The target is the hepatic lectin-like protein of Branchiostoma: MTIIFAECTPFQGKCYSVSETPGSYDQAKQECNDRGGILAVIKDQMTQDFLLQLLSVDNKDAWIGLADEQDTGQWQWSDGTTLDSNAYTSWANDEPNGNGNCIHLWPPVGFHWDDMGCSSTTYHICQFTF

The starting binder is a nanobody, numbered sequentially: QVQLQESGGGLVQAGGSLRLSCAASRSLSIRSSMNWYRQPPGMQRELVATILANDKALYADSVKGRFTISRDRARNTVYLQMNSLKPEDTGVYYCNALELIPALLTIVEYWGQGTQVTVSS

Structure prediction before any mutation:
């Protein structure tokens, strides 16, 4: 069992970790949940900038906790809240473009949000509340 | 237990500068971050600046280019240099630290008592 807090970076009352191995969205979600966390939730600019700094160390492409897994047309965060029309967003240009139902932070566009097929494999970010 | 003590607040005219200091009562762990929050009159406390464990600084959009956070680890002190102050920067400024304590498998949060900054027009 990995000691979660020895491997995470604290920010704004939470702790965040970037995975060491890539996986599908479901694998990423399960990995976070197994450690008592969730895929990262981004509701403001400072959180987005912080996660960019974490990922830029190794230039990792990473899943975050925003998805439309049931293909309902509504993006939902891993904390159960819906991305409404007035919420903070960091979509890359022309995104979401309908290519997928799961969202990752994509290095070629400055770690902005991009939609990708949920069976694709990439790294992920977990968040933990303590 | 860590005590955080802010200093450097006061009254200043718009366009002026202030430098806030926050001294910790002991060294914090290498994996700690230090933050400045502010609470404007009648509003919720908001994060203004953070200095991460690797000394990278992040800022709220409202203060980018005007405020600079820095840390002196030898003195256990974090600073907030506030330039080009505006009346909307008025508020109580709080120092905050997050310390990862691996031996206890936990993160502990510390708050200072706050220092008043008032920017007059």
């Amino acid at each position: 069992m990995t000691i979660i807090f020895a491997e995470c970076t604290p920010f704004q009352g939470k702790c965040y970790s970037v995975s060491e191995t890539p996986g599908s969205y479901d694998q990423a979600k399960q990995e976070c949940n197994d450690r008592g966390g969730i895929l990262a939730v981004i509701k403001d600019q400072m959180t987005q900038d912080f996660l960019l700094q974490l990922l830029s160390v190794d230039n990792k492409d990473a899943w975050i906790g925003l998805a439309d897994e049931q293909d309902t047309g509504q993006w939902q965060w891993s904390d159960g809240t819906t991305l409404d029309s007035n919420a903070y967003t960091s979509w890359a240009n022309d995104e979401p473009n309908g290519n997928g139902n799961c969202i990752h932070l994509w290095p070629p566009v400055g770690f902005h949000w991009d939609d990708m097929g949920c069976s694709s494999t990439t790294y992920h970010i977990c968040q933990f509340t303590f | 237990q860590v005590q955080l003590q802010e200093s450097g607040g006061g009254l200043v005219q718009a366009g002026g500068s202030l430098r806030l200091s926050c001294a910790a009562s002991r060294s914090l762990s290498i994996r700690s971050s230090m933050n400045w929050y502010r609470q404007p009159p009648g509003m919720q406390r908001e994060l203004v600046a953070t200095i991460l464990a690797n000394d990278k600084a992040l800022y709220a959009d409202s203060v980018k280019g005007r405020f600079t956070i820095s840390r002196d680890r030898a003195r256990n002190t974090v600073y907030l240099q506030m330039n080009s102050l505006k009346p909307e920067d008025t508020g109580v400024y709080y120092c905050n630290a997050l310390e990862l304590i691996p031996a206890l498998l936990t993160i502990v949060e510390y708050w200072g008592q706050g220092t008043q900054v008032t920017v007059s027009s």

All structures and effects on binding are computed rather than measured.

## Variant 1

The first variant is Leu52Glu/Leu98Phe/Leu105Phe/Ile107Leu. Originally, binder Leu52 rests on target Phe50, Leu105 grazes target Phe5, and Leu98 and Ile107 share target Pro10 and Phe130. The predicted grip loosens sharply, and no reliable pose emerges. A charge beside Phe50 or crowding at position 98 could be responsible. The starting design remains the parent sequence, on which replacements are tried.

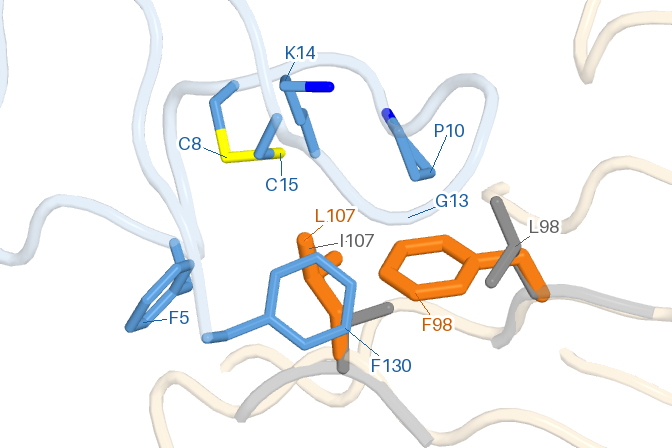
Ile107Leu/Leu98Phe overlaid on the parent's pose near target Pro10 and Phe130, with old side chains gray, new ones orange and target residues blue. In every panel, a dashed line is a polar contact in that particular model; the text follows the consensus of the predictions, so the two can differ.

## Variant 2

Tyr59Phe removes a hydroxyl from a CDR2 residue that shares a backbone hydrogen bond with target Gln45. Relative to the parent sequence, it is predicted to bind better and is kept. That bond persists, while binder Arg31 loses one to target Ala6, so the contacts leave the gain unexplained.

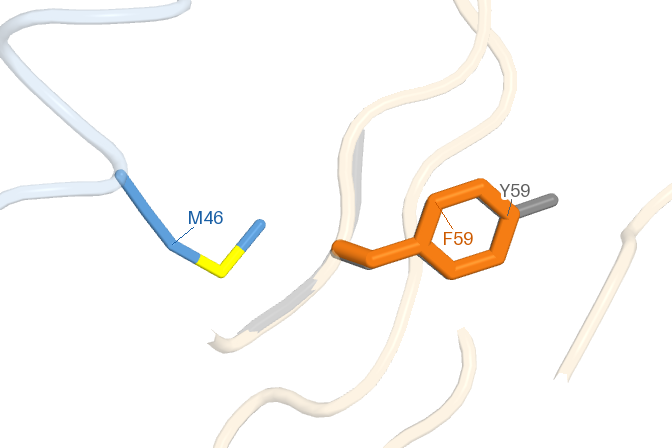
Tyr59Phe beside target Met46.

## Variant 3

Lys56Arg/Leu58Asn alters CDR2, where Lys56 meets target Gln53 and Leu58 covers target Asp49 and Phe50. The modelled association deteriorates severely, leaving no dependable pose. Polar asparagine may be a poor substitute for leucine against an aromatic ring.

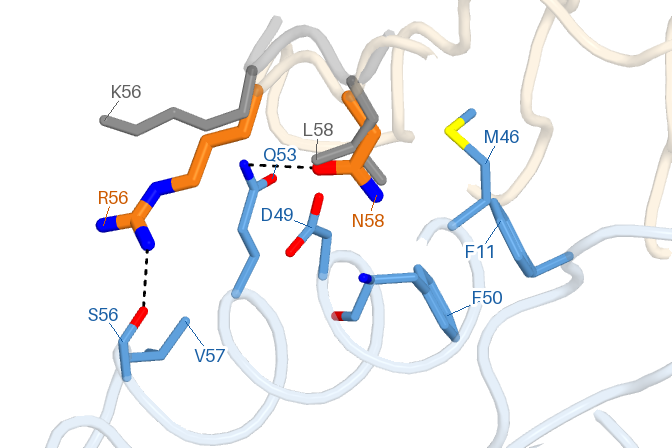
Lys56Arg/Leu58Asn near target Asp49, Phe50 and Gln53.

## Variant 4

Lys56Val/Leu100Phe replaces the lysine against target Gln53 and a CDR3 leucine against target Phe5. The predicted grip tightens, and both replacements are carried forward. Val56 still meets Gln53, while Phe100 settles against target Cys8, Pro10, Cys15 and Phe130. Its broad ring plausibly covers this nonpolar patch better, though valine may also contribute.

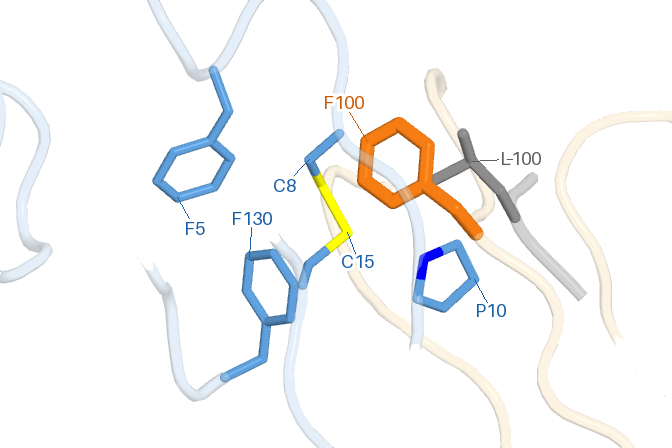
Leu100Phe among target Cys8, Pro10, Cys15 and Phe130.

## Variant 5

Leu58Lys/Thr106Ser changes the leucine over target Asp49 and Phe50 and a threonine skimming target Phe130. Relative to the parent sequence, it is predicted to bind far worse and cannot be placed reliably. Lysine could in principle pair with Asp49, but leucine's hydrophobic contact probably matters more.

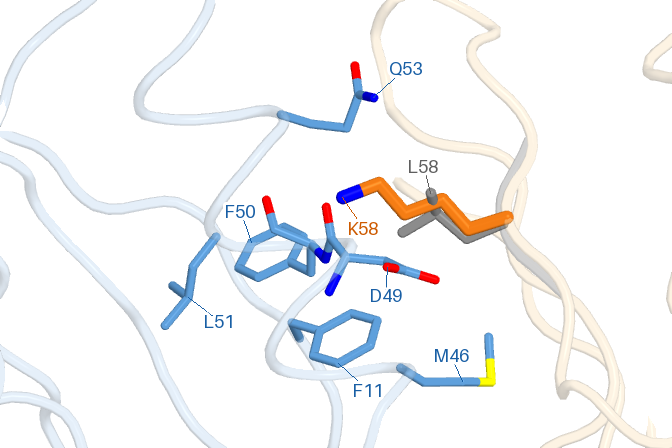
Leu58Lys overlaid on the parent's pose near target Asp49 and Phe50.

## Variant 6

Next comes Arg31Tyr/Phe59Tyr/Leu105Asn/Ile107Val. Binder Arg31 forms a salt bridge with target Glu7, Phe59 grazes the surface, Leu105 meets target Ile4 and Phe5, and Ile107 spans target Pro10, Lys14, Cys15 and Phe130. The computed association deteriorates greatly. Tyr31 finds no stable partner, Asn105 retains only Phe5, and Val107 loses Lys14 and Cys15. These losses probably add up.

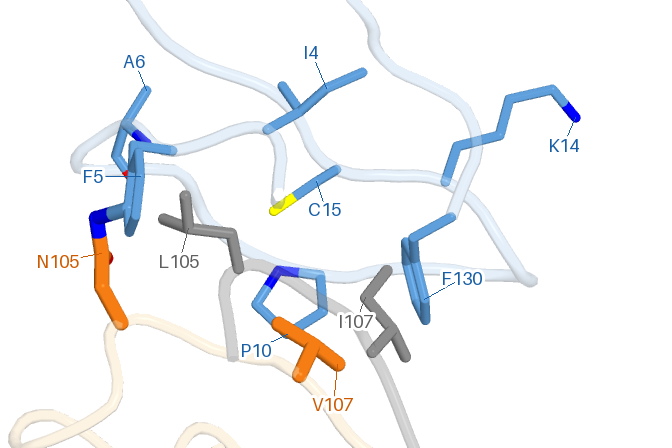
Leu105Asn/Ile107Val near target Phe5, Pro10 and Phe130.

## Variant 7

Ser33Thr/Ile107Ala changes a CDR1 serine brushing target Pro10 and shortens that same isoleucine. The modelled grip tightens, giving a new parent sequence. Thr33 hydrogen-bonds to the Pro10 backbone, Ala107 retains only target Phe130, and binder Phe100 gains target Ile4 and Glu7. The added contacts may outweigh what alanine gives up.

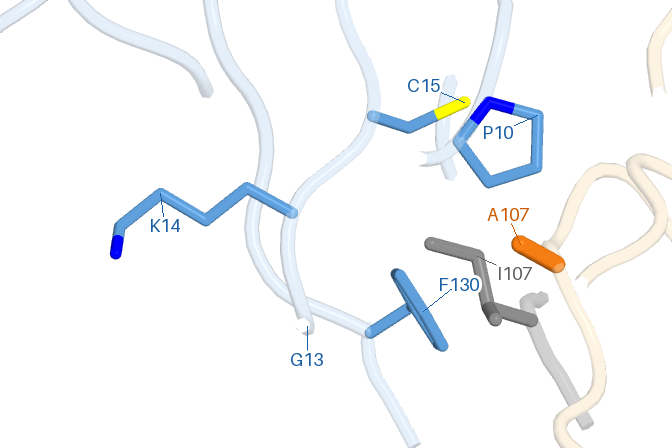
Ile107Ala near target Pro10, Cys15 and Phe130.

## Variant 8

Met34Glu/Phe59Tyr replaces a methionine with no lasting target contact and a phenylalanine grazing target Met46. Relative to the parent sequence, it is expected to bind worse. Neither new residue engages firmly, and CDR3 loses contacts with target Thr2, Ile3 and Ile4. Position 34 usually faces a nanobody's core, where a charge could unsettle the loops.

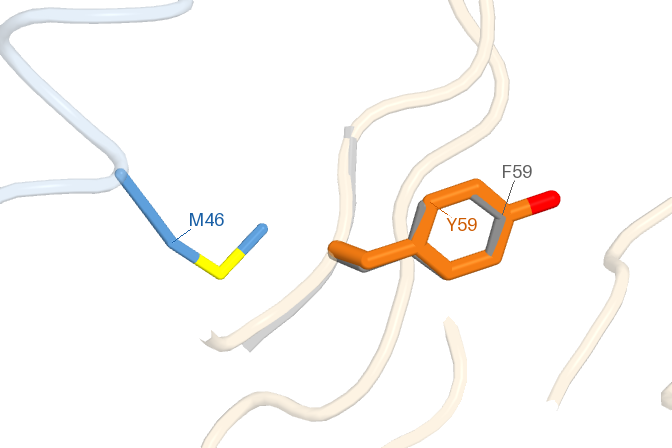
Phe59Tyr beside target Met46.

## Variant 9

Arg31Gly/Thr50Asn replaces the arginine paired with target Glu7 and the threonine against target Phe11. The predicted association deteriorates sharply, with no trustworthy pose. Glycine cannot form the salt bridge, and asparagine may suit the ring poorly, but their effects cannot be separated.

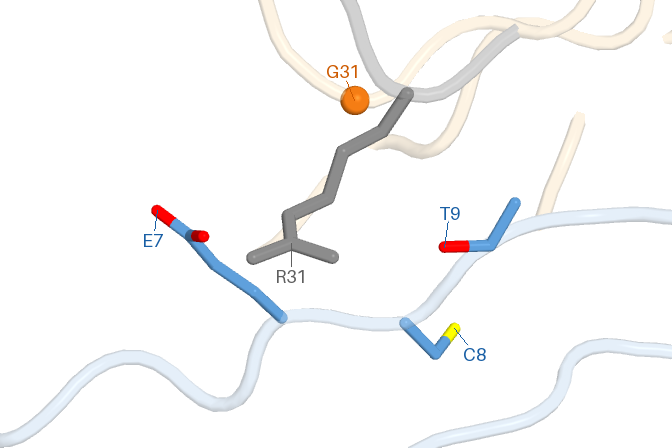
Arg31Gly near target Glu7, Cys8 and Thr9.

## Variant 10

This variant is Arg31Asn/Ala53Pro/Ala107Leu/Val108Glu. Beforehand, binder Arg31 pairs with target Glu7, Ala53 has no steady partner, and Ala107 touches target Phe130, which Val108 only skims. The computed grip tightens, and all four replacements are kept.

Asn31 hydrogen-bonds to the backbone of target Cys8, Pro53 meets target Thr9, and Leu107 covers target Pro10, Gly13, Lys14 and Cys15. Glu108 makes no lasting contact. A closer fit along this stretch probably compensates for the lost salt bridge.

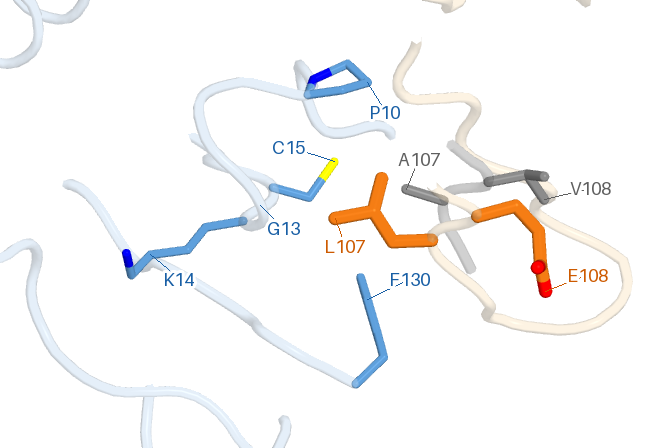
Ala107Leu/Val108Glu near target Pro10, Lys14 and Phe130.

## Variant 11

Asn31Arg/Leu107Val replaces the asparagine bonded to target Cys8 and the newly added leucine. Relative to the parent sequence, it is predicted to bind worse. Arg31 recovers the salt bridge with target Glu7, while Val107 gains target Phe130 but loses Gly13 and Lys14. The backbone bond, leucine's longer reach, or both seem more valuable.

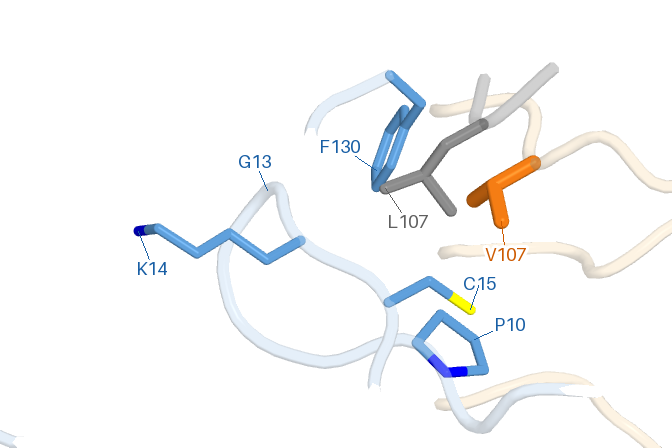
Leu107Val near target Pro10, Gly13 and Lys14.

## Variant 12

Asn31Trp/Leu105His changes the same asparagine and the leucine against target Phe5. The modelled association deteriorates. Trp31 leans on target Glu7 without bonding to Cys8, and His105 merely brushes target Phe130. Giving up both a hydrogen bond and a hydrophobic contact is the likely cost.

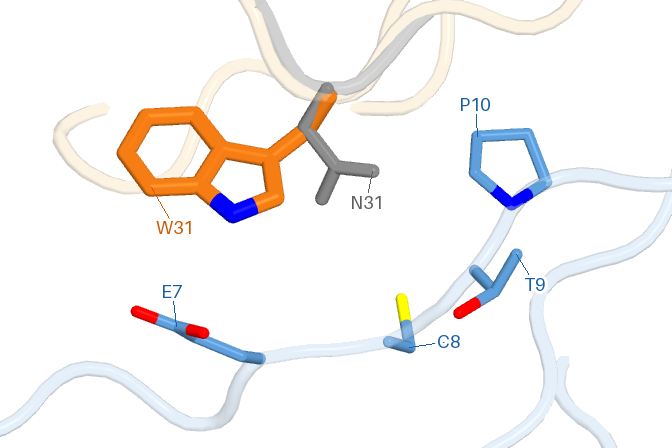
Asn31Trp near target Glu7 and Cys8.

## Variant 13

Thr33Phe/Leu107Phe puts rings at two positions touching target Pro10. The predicted grip loosens drastically, and no reliable pose is found. Phenylalanine lacks threonine's hydrogen-bonding hydroxyl, and either ring may be too bulky so near the target's backbone.

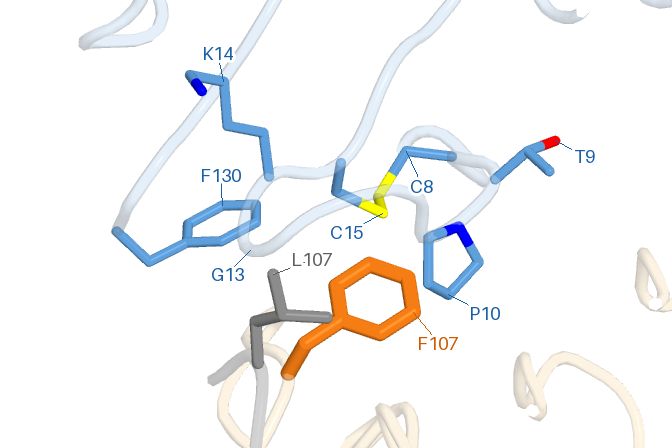
Leu107Phe overlaid on the parent's pose near target Pro10 and Cys15.

## Variant 14

Phe59Tyr/Leu105Trp changes the phenylalanine skimming target Met46 and Asp49 and the leucine on target Phe5. The computed association improves, and both replacements enter the parent sequence. Trp105 spreads over target Ala6, Cys8, Phe128 and Phe130, while Tyr59 remains peripheral. The large indole on this hydrophobic surface is the likelier contributor, although it is not tested alone.

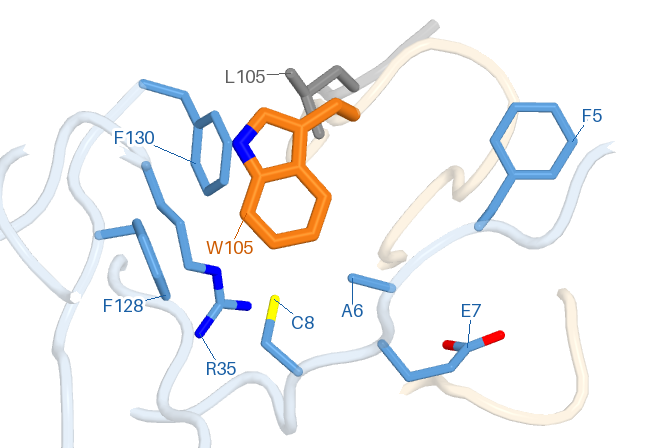
Leu105Trp among target Ala6, Cys8, Phe128 and Phe130.

## Variant 15

Pro53Ile replaces the CDR2 proline against target Thr9. Relative to the parent sequence, it is expected to bind worse. Ile53 still meets Thr9, but binder Asn31 and Thr33 lose their hydrogen bonds to the target's backbone. Compact, rigid proline may help neighbouring CDR1 sit properly, showing how a replacement can act beyond its own contacts.

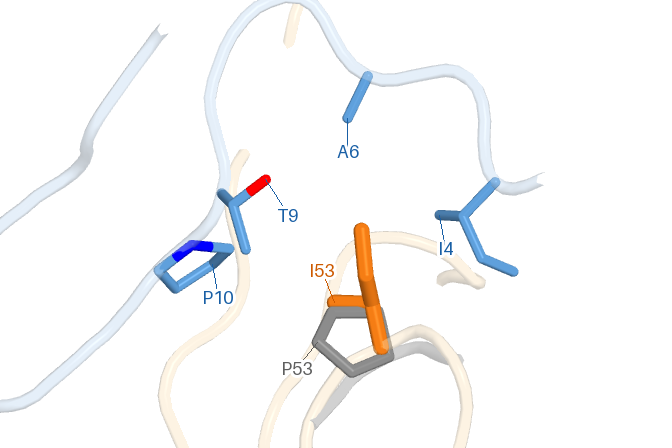
Pro53Ile near target Thr9 and Pro10.

## Variant 16

Thr33Ser/Leu107Ile changes the threonine bonded to target Pro10 and the leucine now touching target Pro10, Gly13, Lys14 and Phe130. The predicted grip neither tightens nor loosens appreciably, so the parent sequence stays. Ser33 keeps the hydrogen bond, and Ile107 trades Pro10 for target Cys15. Both apparently preserve the chemistry that matters.

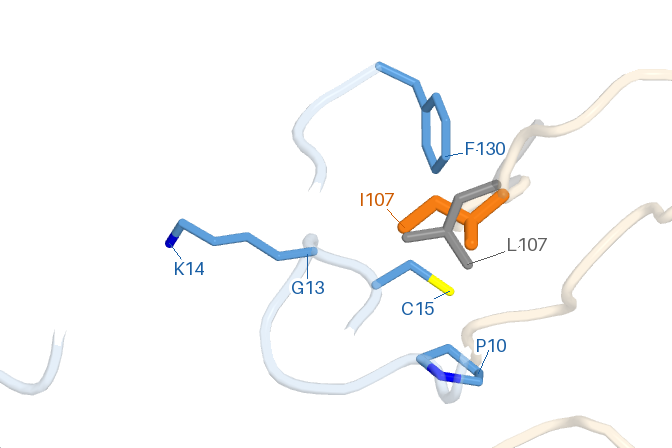
Leu107Ile near target Gly13, Lys14 and Cys15.

## Variant 17

Pro102Lys/Leu107Ile changes that leucine again, along with a CDR3 proline grazing target Glu7. Relative to the parent sequence, it is predicted to bind about the same and is not adopted. Lys102 forms a salt bridge with Glu7, and Ile107 adds target Cys15. The charge pair may only just repay the cost of displacing water.

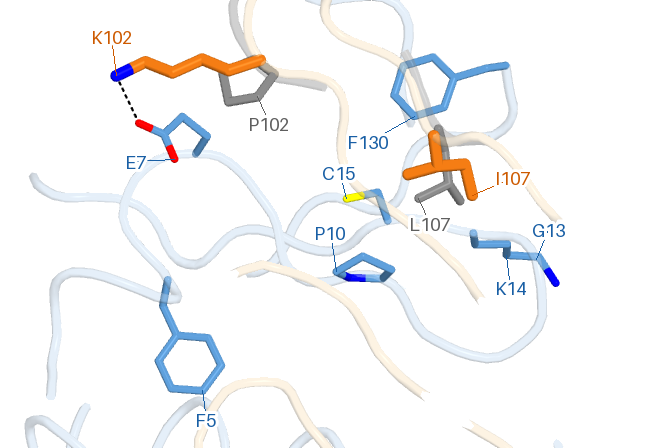
Pro102Lys/Leu107Ile near target Glu7, Pro10 and Cys15.

## Variant 18

Leu52Arg/Leu58Tyr/Leu98Tyr/Leu107Tyr replaces two CDR2 leucines on target Phe50 and two CDR3 leucines around target Pro10 and Gly13. The modelled association deteriorates severely, with no dependable placement. Larger, more polar side chains probably disrupt these snug contacts, though none can be singled out.

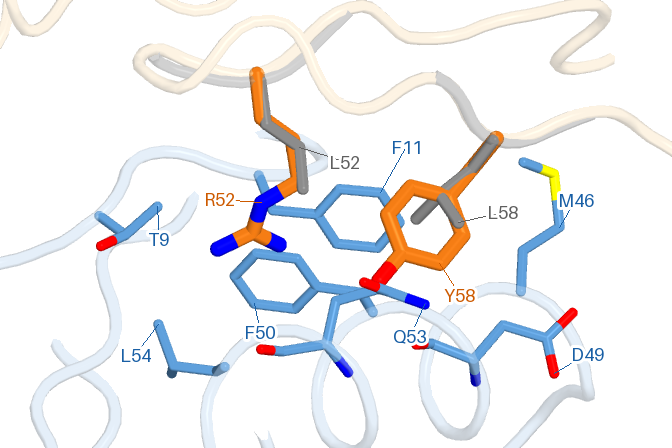
Leu52Arg/Leu58Tyr overlaid on the parent's pose near target Asp49, Phe50 and Gln53.

## The resulting design

Variant 14 is the best overall, with a confidently modelled interface and far better predicted binding than the start. It carries Arg31Asn/Ser33Thr/Ala53Pro/Lys56Val/Leu100Phe/Leu105Trp/Ile107Leu/Val108Glu, with position 59 back to tyrosine.

Its sequence is: QVQLQESGGGLVQAGGSLRLSCAASRSLSINSTMNWYRQPPGMQRELVATILPNDVALYADSVKGRFTISRDRARNTVYLQMNSLKPEDTGVYYCNALEFIPALWTLEEYWGQGTQVTVSS

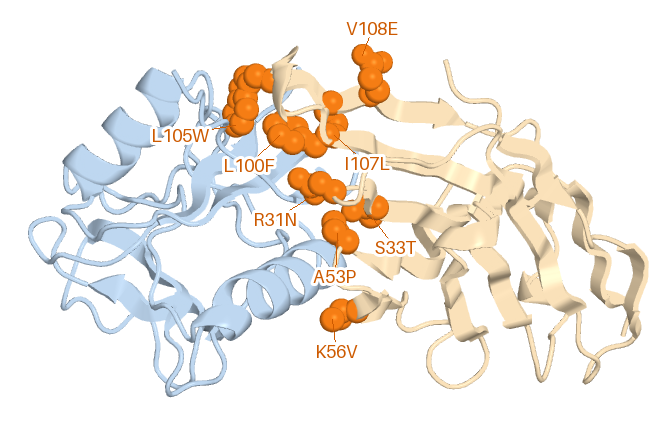
The final complex, with the target pale blue, the binder pale orange and side chains that differ from the start as orange spheres.

The predictions favor a largely hydrophobic CDR3. Aromatic rings at binder positions 100 and 105 surround target Cys8, with Trp105 extending to target Phe128 and Phe130. Leucine at 98 and leucine or isoleucine at 107 suit the surface around target Pro10 and Gly13.

In CDR1, they favor small polar residues that bond to the target's backbone: asparagine at 31 and threonine or serine at 33, apparently supported by proline at 53. Binder Leu47 and Thr50 remain against target Phe11, Leu52 and Leu58 against target Phe50, and Val56 against target Gln53.

The predictions disfavor charged or polar replacements at 52 and 58, rings at 33, 98 and 107, and a charge at 34, although all of these were tried only alongside other changes. Salt bridges to target Glu7 appear to offer less than close nonpolar packing and well-placed backbone hydrogen bonds.